User: The target is an SMI1/KNR4 family protein from Planctomycetaceae.

Target sequence: MELDDIYEELLVLVSDYGAQVDTPIESEHFFEALIKEFDGTQSEFLLFVQDNLPNWYRSVPENGPNWIQDAEWQFHDGKPMLFLGEIKVPKSAGVFHDDAAVFIFLSESGISKSVIQVA

Starting minibinder sequence: GKLEVEVEKKGIKLKIILILEEDGKAKIYVYVYTLEKLKYVQKLVFEAESEEKALEFINSVKQ

Predicted structure:
């Protein structure tokens, strides 16, 4: 079983958690590693993923990130980071050329990352 | 002029410092902390075209 064989089904599952299959590249590597180690059928793998997504893509805000563009869940050390929160930046503030948001992620080791999306 | 504002969101606490610059623009420093233990996470820096615009940013974040 290869990532390409299940891409569309996997995309449906992860999109409910505000994630992508191959963006960033660390997401692609994460799922490829899971597939390599999984012993079972394609359907069993998809159920395994569905059951574990809440444990992998953890979010302090209950609803997760409200992405303006395509989802960009951040990774550190090969694992999804904790989504800590987001800051809305309105166009009227004159900081960005359109409405924007900053999405803040934190690893278990205390490394932080942020993603900026502009509408 | 210097203005400090604290805002609590789900999961984070923000300390926002607004500094007016001589050219009429405003620097907006946003210090991000975890809500529970107030552990420092990161600093974000934005620039607004005026104090009025910077206040709109702060008001928006409070909502």
């Amino acid at each position: 079983m290869e990532l390409d064989d299940i891409y569309e089904e996997l995309l449906v599952l992860v999109s409910d958690y505000g994630a992508q299959v191959d963006t960033p590249i660390e997401s692609e590597h994460f799922f490829e590693a899971l597939i390599k180690e999984f012993d079972g059928t394609q359907s069993e793998f998809l159920l395994f993923v569905q059951d574990n997504l809440p444990n992998w893509y953890r979010s302090v805000p209950e609803n997760g990130p409200n992405w303006i563009q395509d989802a960009e869940w951040q990774f550190h050390d090969g694992k999804p980071m904790l989504f800590l929160g987001e800051i809305k930046v309105p166009k009227s503030a004159g900081v960005f050329h359109d409405d924007a948001a900053v999405f803040i992620f934190l690893s278990e080791s205390g490394i932080s990352k942020s993603v900026i999306q502009v509408a | 002029g210097k203005l400090e504002v604290e805002v609590e969101k789900k999961g984070i606490k923000l300390k926002i410092i607004l500094i007016l610059e001589e050219d009429g623009k405003a620097k907006i420093y946003v210090y991000v902390y975890t809500l529970e233990k107030l552990k420092y996470v990161q600093k974000l820096v934005f620039e607004a075209e005026s104090e009025e615009k910077a206040l709109e940013f702060i008001n928006s974040v409070k909502q």

Advisor: All structures and binding outcomes here are computed from modelled interfaces rather than measured.

User: What happens to binding in the binder's Lys53→Asn variant?

Advisor: It likely drops sharply. Lys53, on the binder's helix, hydrogen-bonds to the backbone of target Ser92 and rests against Ala93. Asparagine may be too short to do the same, though the variant cannot be placed reliably on the target. The starting design remains the current lead.

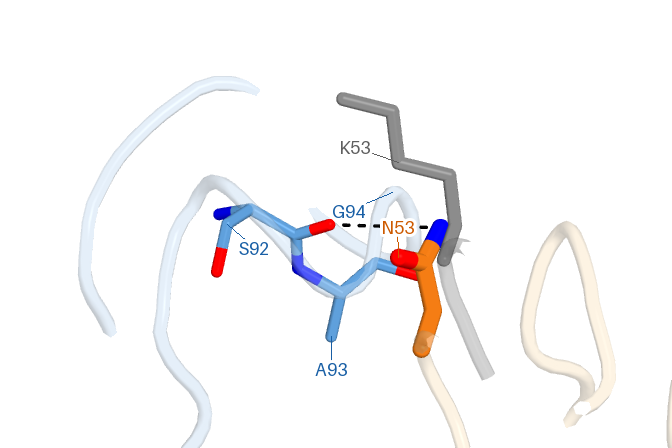
Lys53→Asn near target Ser92, Ala93 and Gly94, with the old side chain gray, the new one orange and target residues blue. The close-ups each come from a single predicted structure, whose polar contacts are dashed; a bond that most other predictions lack is treated as absent in the text.

User: Should I expect Lys53→Gln with Phe57→Tyr to boost binding?

Advisor: No, expect a steep decline. The pair replaces both the lysine that reaches target Ser92 and a helix ring that sits against target Val89. No trustworthy binding arrangement emerges, and neither mutation can be blamed individually.

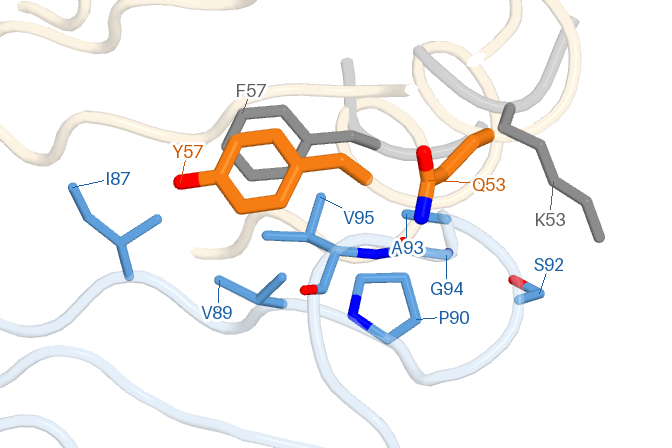
Lys53→Gln and Phe57→Tyr, overlaid on the earlier design's pose, near target Val89, Ser92 and Ala93.

User: Suppose someone swapped in Leu44→Phe. Would that be an upgrade?

Advisor: Yes, a predicted upgrade. On the binder's fourth strand, leucine touches only target Val102, while phenylalanine also reaches Ile87, Ile104 and Ser114. The broader ring plausibly covers more of this largely hydrophobic sheet, although binder Lys53 loses its hydrogen bond. This becomes the current lead.

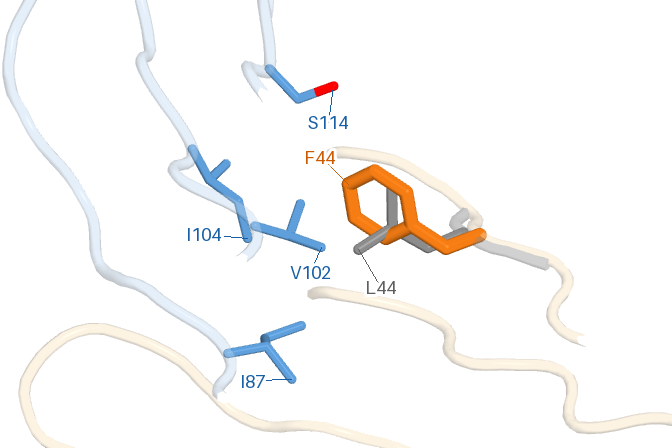
Leu44→Phe beside target Ile87, Val102, Ile104 and Ser114.

User: Does Phe57→Val leave the target bound more firmly than the current lead does?

Advisor: No, much less firmly, by prediction. The ring lies against target Ile87 and Val89, whereas valine only grazes Val89 and its neighbors. Binder Leu14 also loses Ile87. New contacts from binder Phe46 and Ser60 apparently cannot replace that hydrophobic coverage, so Phe57 stays.

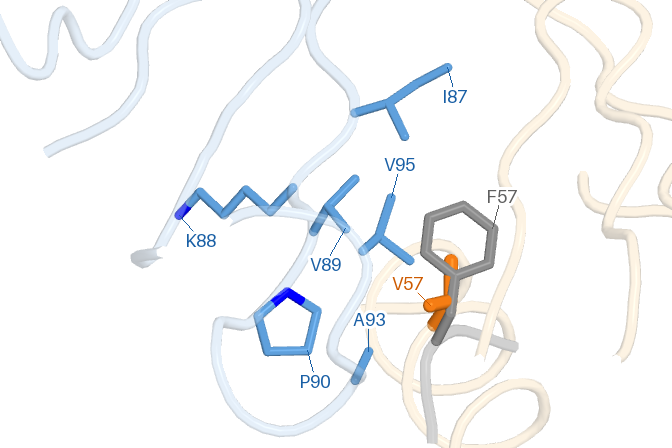
Phe57→Val near target Ile87, Val89 and Pro90.

User: State how Phe44→Tyr with Phe57→His alters the interaction.

Advisor: The predicted interaction is greatly diminished. Both phenylalanines cover nonpolar target residues, sharing Ile87, and both replacements bring polar atoms that may be costly to bury. The variant's placement is too uncertain to confirm this, and the two effects cannot be separated.

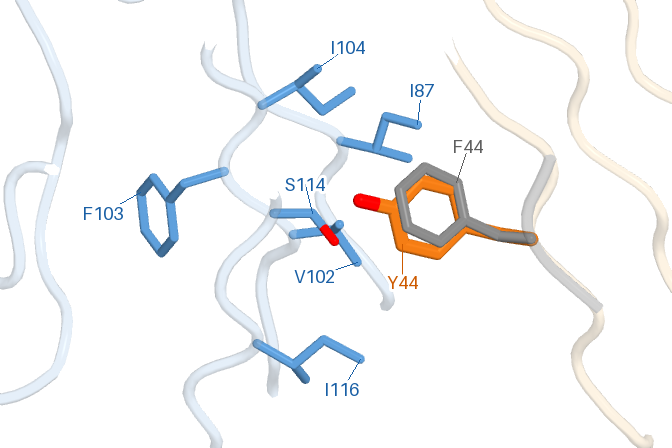
Phe44→Tyr near target Ile87, Val102 and Ile104, with the variant overlaid on the earlier design's pose.

User: Rate Phe44→Val with Glu56→Leu as a modification to binding.

Advisor: Very harmful, most likely. Val44 keeps only target Val102 of the ring's partners. On the helix, Glu56 hydrogen-bonds to target Ser92, while leucine merely brushes Ser92 and Ala93. Both sites loosen, so either or both could be responsible. The current lead stands.

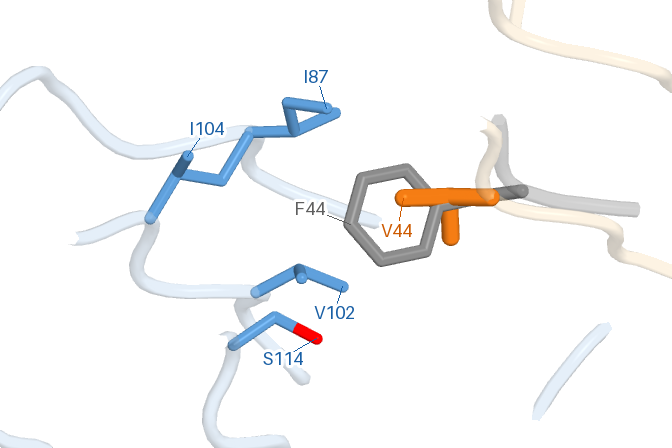
Phe44→Val beside target Ile87, Val102, Ile104 and Ser114.

User: What happens to binding with Ser60→Ile?

Advisor: It likely goes down. Both residues meet target Pro90 from late in the binder's helix, so the extra bulk finds no new partner. The contacts don't explain the decline, and Ser60 stays.

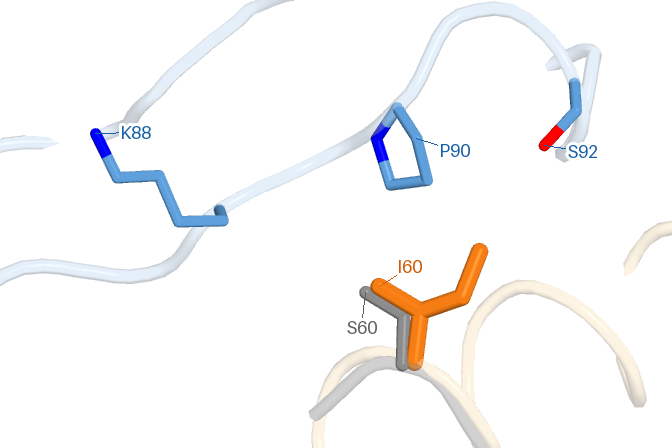
Ser60→Ile near target Lys88, Pro90 and Ser92.

User: Should I expect Lys10→Glu to boost binding?

Advisor: Yes, a boost is likely. This binder loop residue keeps its contact with target Pro61 and adds a hydrogen bond to the backbone of Glu62, while binder Phe46 gains target Val89. A carboxylate can accept a bond from a backbone NH, which lysine cannot, though that need not be the cause. Glu10 joins the current lead.

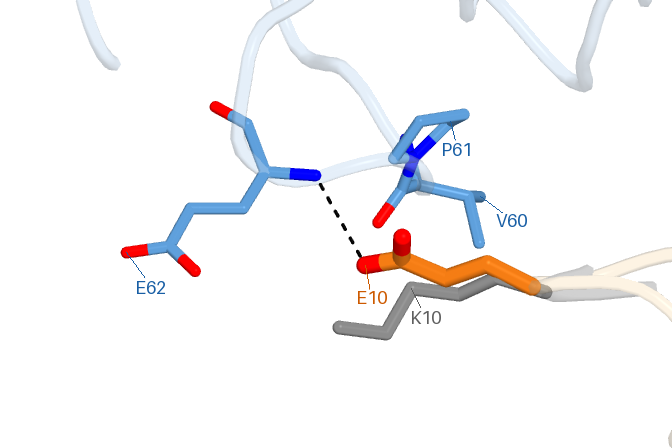
Lys10→Glu beside target Val60, Pro61 and Glu62.

User: Would swapping in Val41→Gln and Glu56→Tyr be an upgrade?

Advisor: No, a large predicted downgrade. Val41, on the fourth strand, touches target Leu84 and forms a backbone hydrogen bond with Ser112. Glutamine keeps neither. Tyr56 still meets target Ser92 but without a hydrogen bond, and binder Phe46 loses Val89. Disturbed strand pairing may contribute, but neither mutation is isolated.

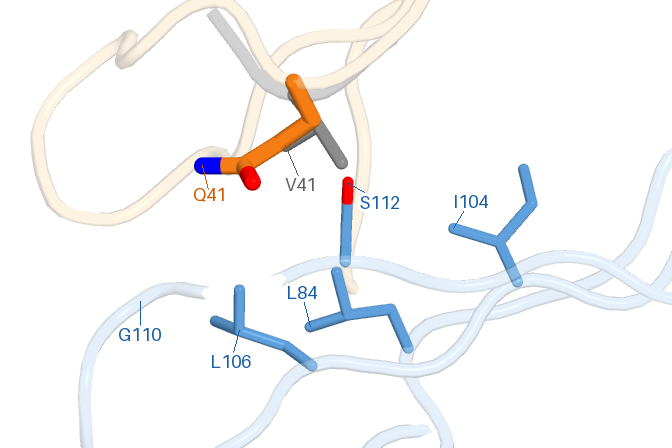
Val41→Gln near target Leu84, Leu106 and Ser112.

User: Does Ala48→Phe leave the target bound more firmly?

Advisor: No, about as firmly, by prediction. Alanine, on the fourth strand, scarcely reaches target Ala93, while the ring settles against Ala93 and Val95. Binder Lys53 regains its bond to Ser92, but Phe46 loses target Phe96, perhaps offsetting the gains. The current lead keeps Ala48.

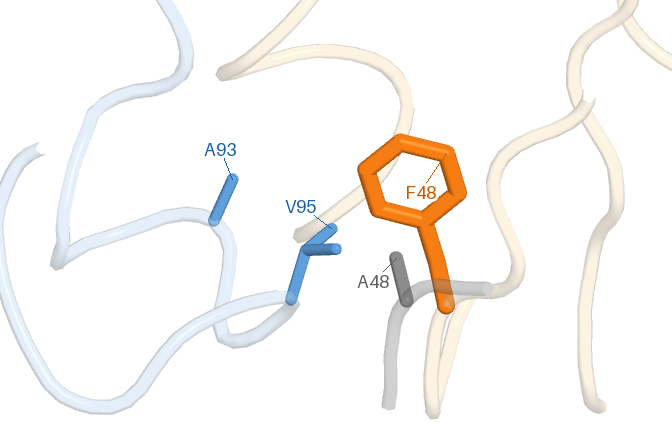
Ala48→Phe beside target Ala93 and Val95.

User: State how Ala48→Phe with Glu56→Ile alters the interaction.

Advisor: The predicted interaction is enhanced. Phe48 again covers target Ala93 and Val95, and Ile56 trades the hydrogen bond to Ser92 for close contact with Ser92 and Ala93. Binder Lys53 bonds to Ser92 again, while Phe46 loses Val95 and Phe96. Since Phe48 alone is neutral, Ile56 makes the difference in this setting, perhaps by completing a nonpolar patch around Ala93. Both enter the current lead.

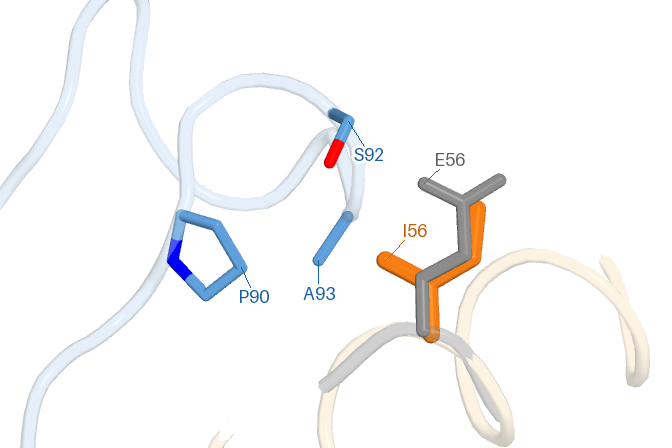
Glu56→Ile beside target Pro90, Ser92 and Ala93.

User: Rate Phe57→Tyr on its own.

Advisor: Harmful, most likely. Tyrosine keeps target Val89 but loses Ile87, and binder Gln42 loses its bond to Ser112, although binder Thr34 and Phe46 gain contacts. The hydroxyl may shift the ring in its nonpolar site. Phe57 stays.

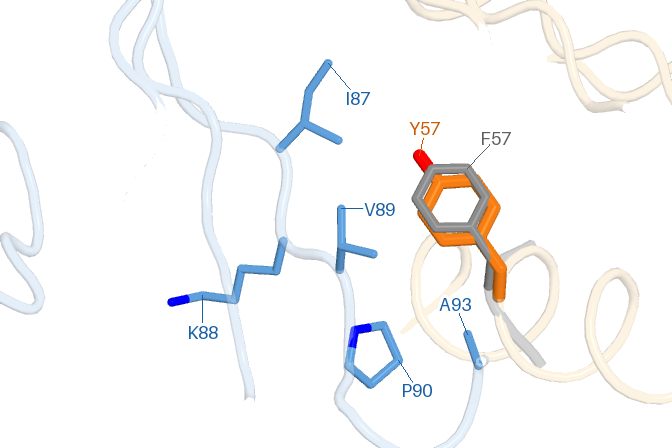
Phe57→Tyr near target Ile87, Val89 and Pro90.

User: What happens to binding with Gln42→Lys?

Advisor: It likely stays put. From the fourth strand, glutamine hydrogen-bonds to target Ser112 and Ser114. Lysine simply leans on Ser114, and binder Phe46 gains Val102. Those bonds may add little because water can satisfy the same groups. The current lead is unchanged.

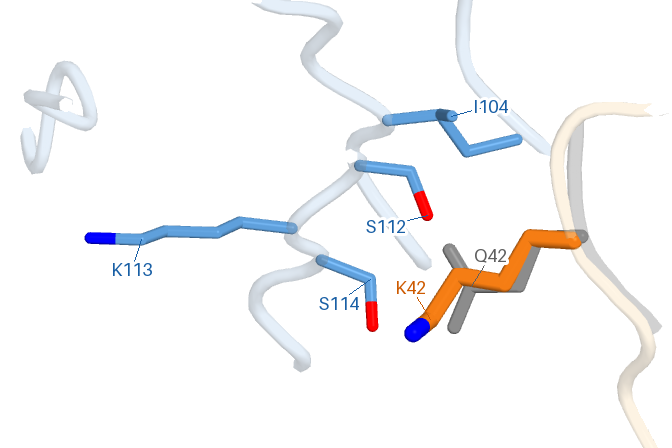
Gln42→Lys near target Ser112, Lys113 and Ser114.

User: Should I expect Ile12→Leu to boost binding?

Advisor: No, expect little change. On the second strand, leucine keeps target Leu84 and adds Gly85 and Ile104. However, binder Gln42 loses both hydrogen bonds, and Glu10 moves its backbone bond from target Glu62 to the likewise acidic Glu86. Gains and losses may cancel, and Ile12 stays.

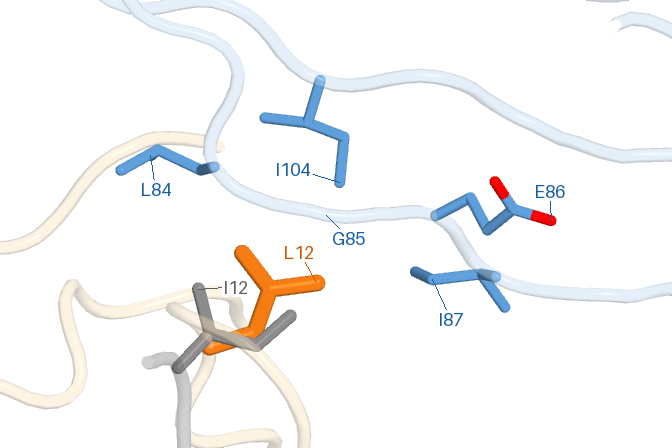
Ile12→Leu near target Leu84, Gly85 and Ile104.

User: Suppose someone swapped in Glu10→Ser and Gln42→Lys. Is that an upgrade?

Advisor: No, probably more of a wash, so neither is kept. Ser10 still touches target Pro61, losing the backbone bond to Glu62 but also the nearby clash of negative charges. Lys42 again contacts Ser114 without hydrogen bonding. As Lys42 alone is neutral, glutamate at position 10 looks replaceable.

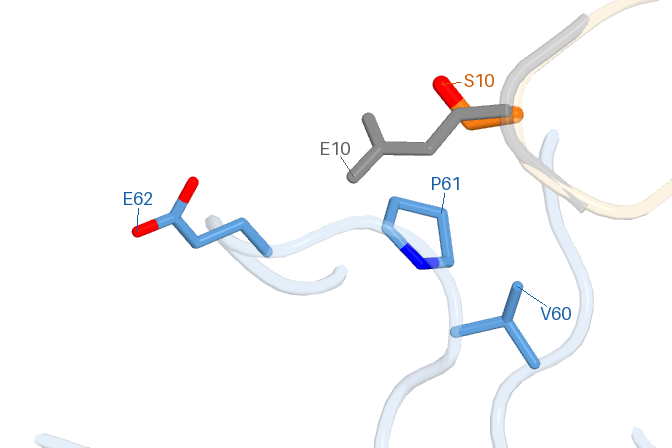
Glu10→Ser beside target Val60, Pro61 and Glu62.

User: Does Phe44→Val alone leave the target bound more firmly?

Advisor: No, it is expected to hold about as firmly. Valine gives up the ring's contacts and only skims target Ile87, but binder Gln42 picks up Ile104, and Phe46 picks up Val95 and Val102. Neighbors seem able to compensate in this design, so the earlier decline with Leu56 cannot simply be assigned to Val44. The current lead keeps Phe44.

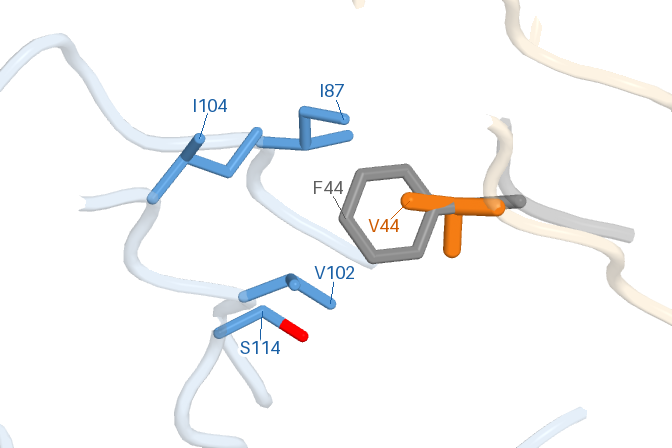
Phe44→Val near target Ile87, Val102 and Ile104.

User: State how Phe48→Glu alters the interaction.

Advisor: The predicted interaction is greatly diminished. Glutamate hardly reaches target Ala93, Gly94 and Val95. Binder Lys53 and Gln42 lose their bonds to Ser92 and Ser112, and Phe46 shifts off Val89. Since alanine is tolerated here in an earlier design, a charge beside nonpolar residues may matter more than the missing ring. Phe48 stays.

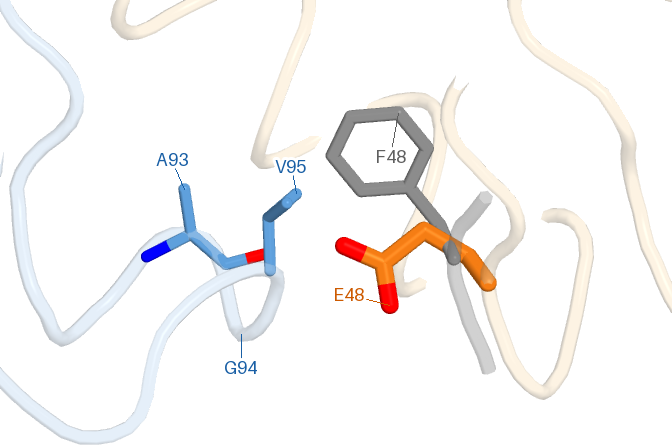
Phe48→Glu near target Ala93, Gly94 and Val95.

User: Rate Phe46→Met.

Advisor: Neutral, most likely. Methionine preserves this fourth-strand contact with target Val89, while binder Thr34 gains Leu84 and Gln42 loses its bond to Ser112. A flexible hydrophobic chain seems to serve as well as a ring. The current lead stands.

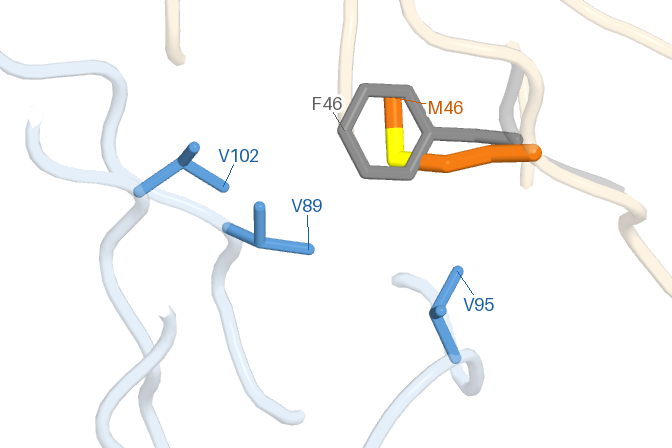
Phe46→Met near target Val89, Val95 and Val102.

User: Which design comes out best?

Advisor: The one carrying Lys10→Glu, Leu44→Phe, Ala48→Phe and Glu56→Ile. Its interface is modelled with confidence, and it is predicted to bind far better than the start.

Final sequence: GKLEVEVEKEGIKLKIILILEEDGKAKIYVYVYTLEKLKYVQKFVFEFESEEKALIFINSVKQ

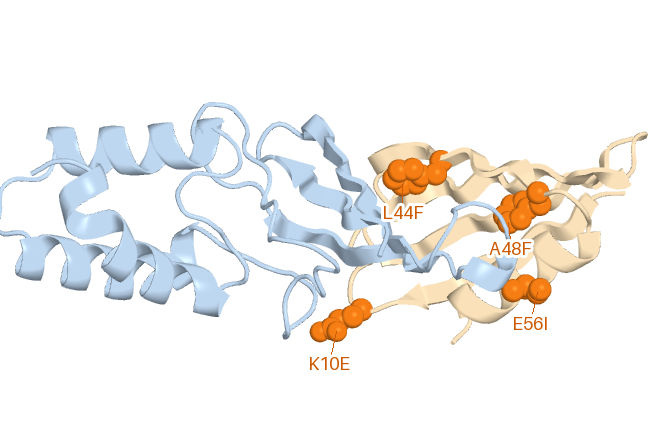
The whole final complex, with the target pale blue, the binder pale orange and side chains that differ from the start as orange spheres.

User: What does this target want from a binder?

Advisor: The predictions favor hydrophobic coverage of the target's Leu84, Ile87, Val89, Val102 and Ile104. Binder Ile12, Leu14, Val32, Val41, Phe44, Phe46 and Phe57 supply it, and Val41 adds a backbone bond to target Ser112. Phe57 is the most demanding of the rings, while the best design tolerates valine at 44, methionine at 46 or leucine at 12.

Around target Ser92 to Val95, they favor the long Lys53 and the nonpolar pair of Phe48 and Ile56. Binder position 10 does better with glutamate than lysine, with serine apparently acceptable, and position 42 takes glutamine or lysine.

They disfavor asparagine at 53, valine or tyrosine at 57, isoleucine at 60 and glutamate at 48. Gln41, Tyr44, Gln53, Leu56, Tyr56 and His57 appear only in pairs predicted to bind much worse, so their individual effects remain uncertain.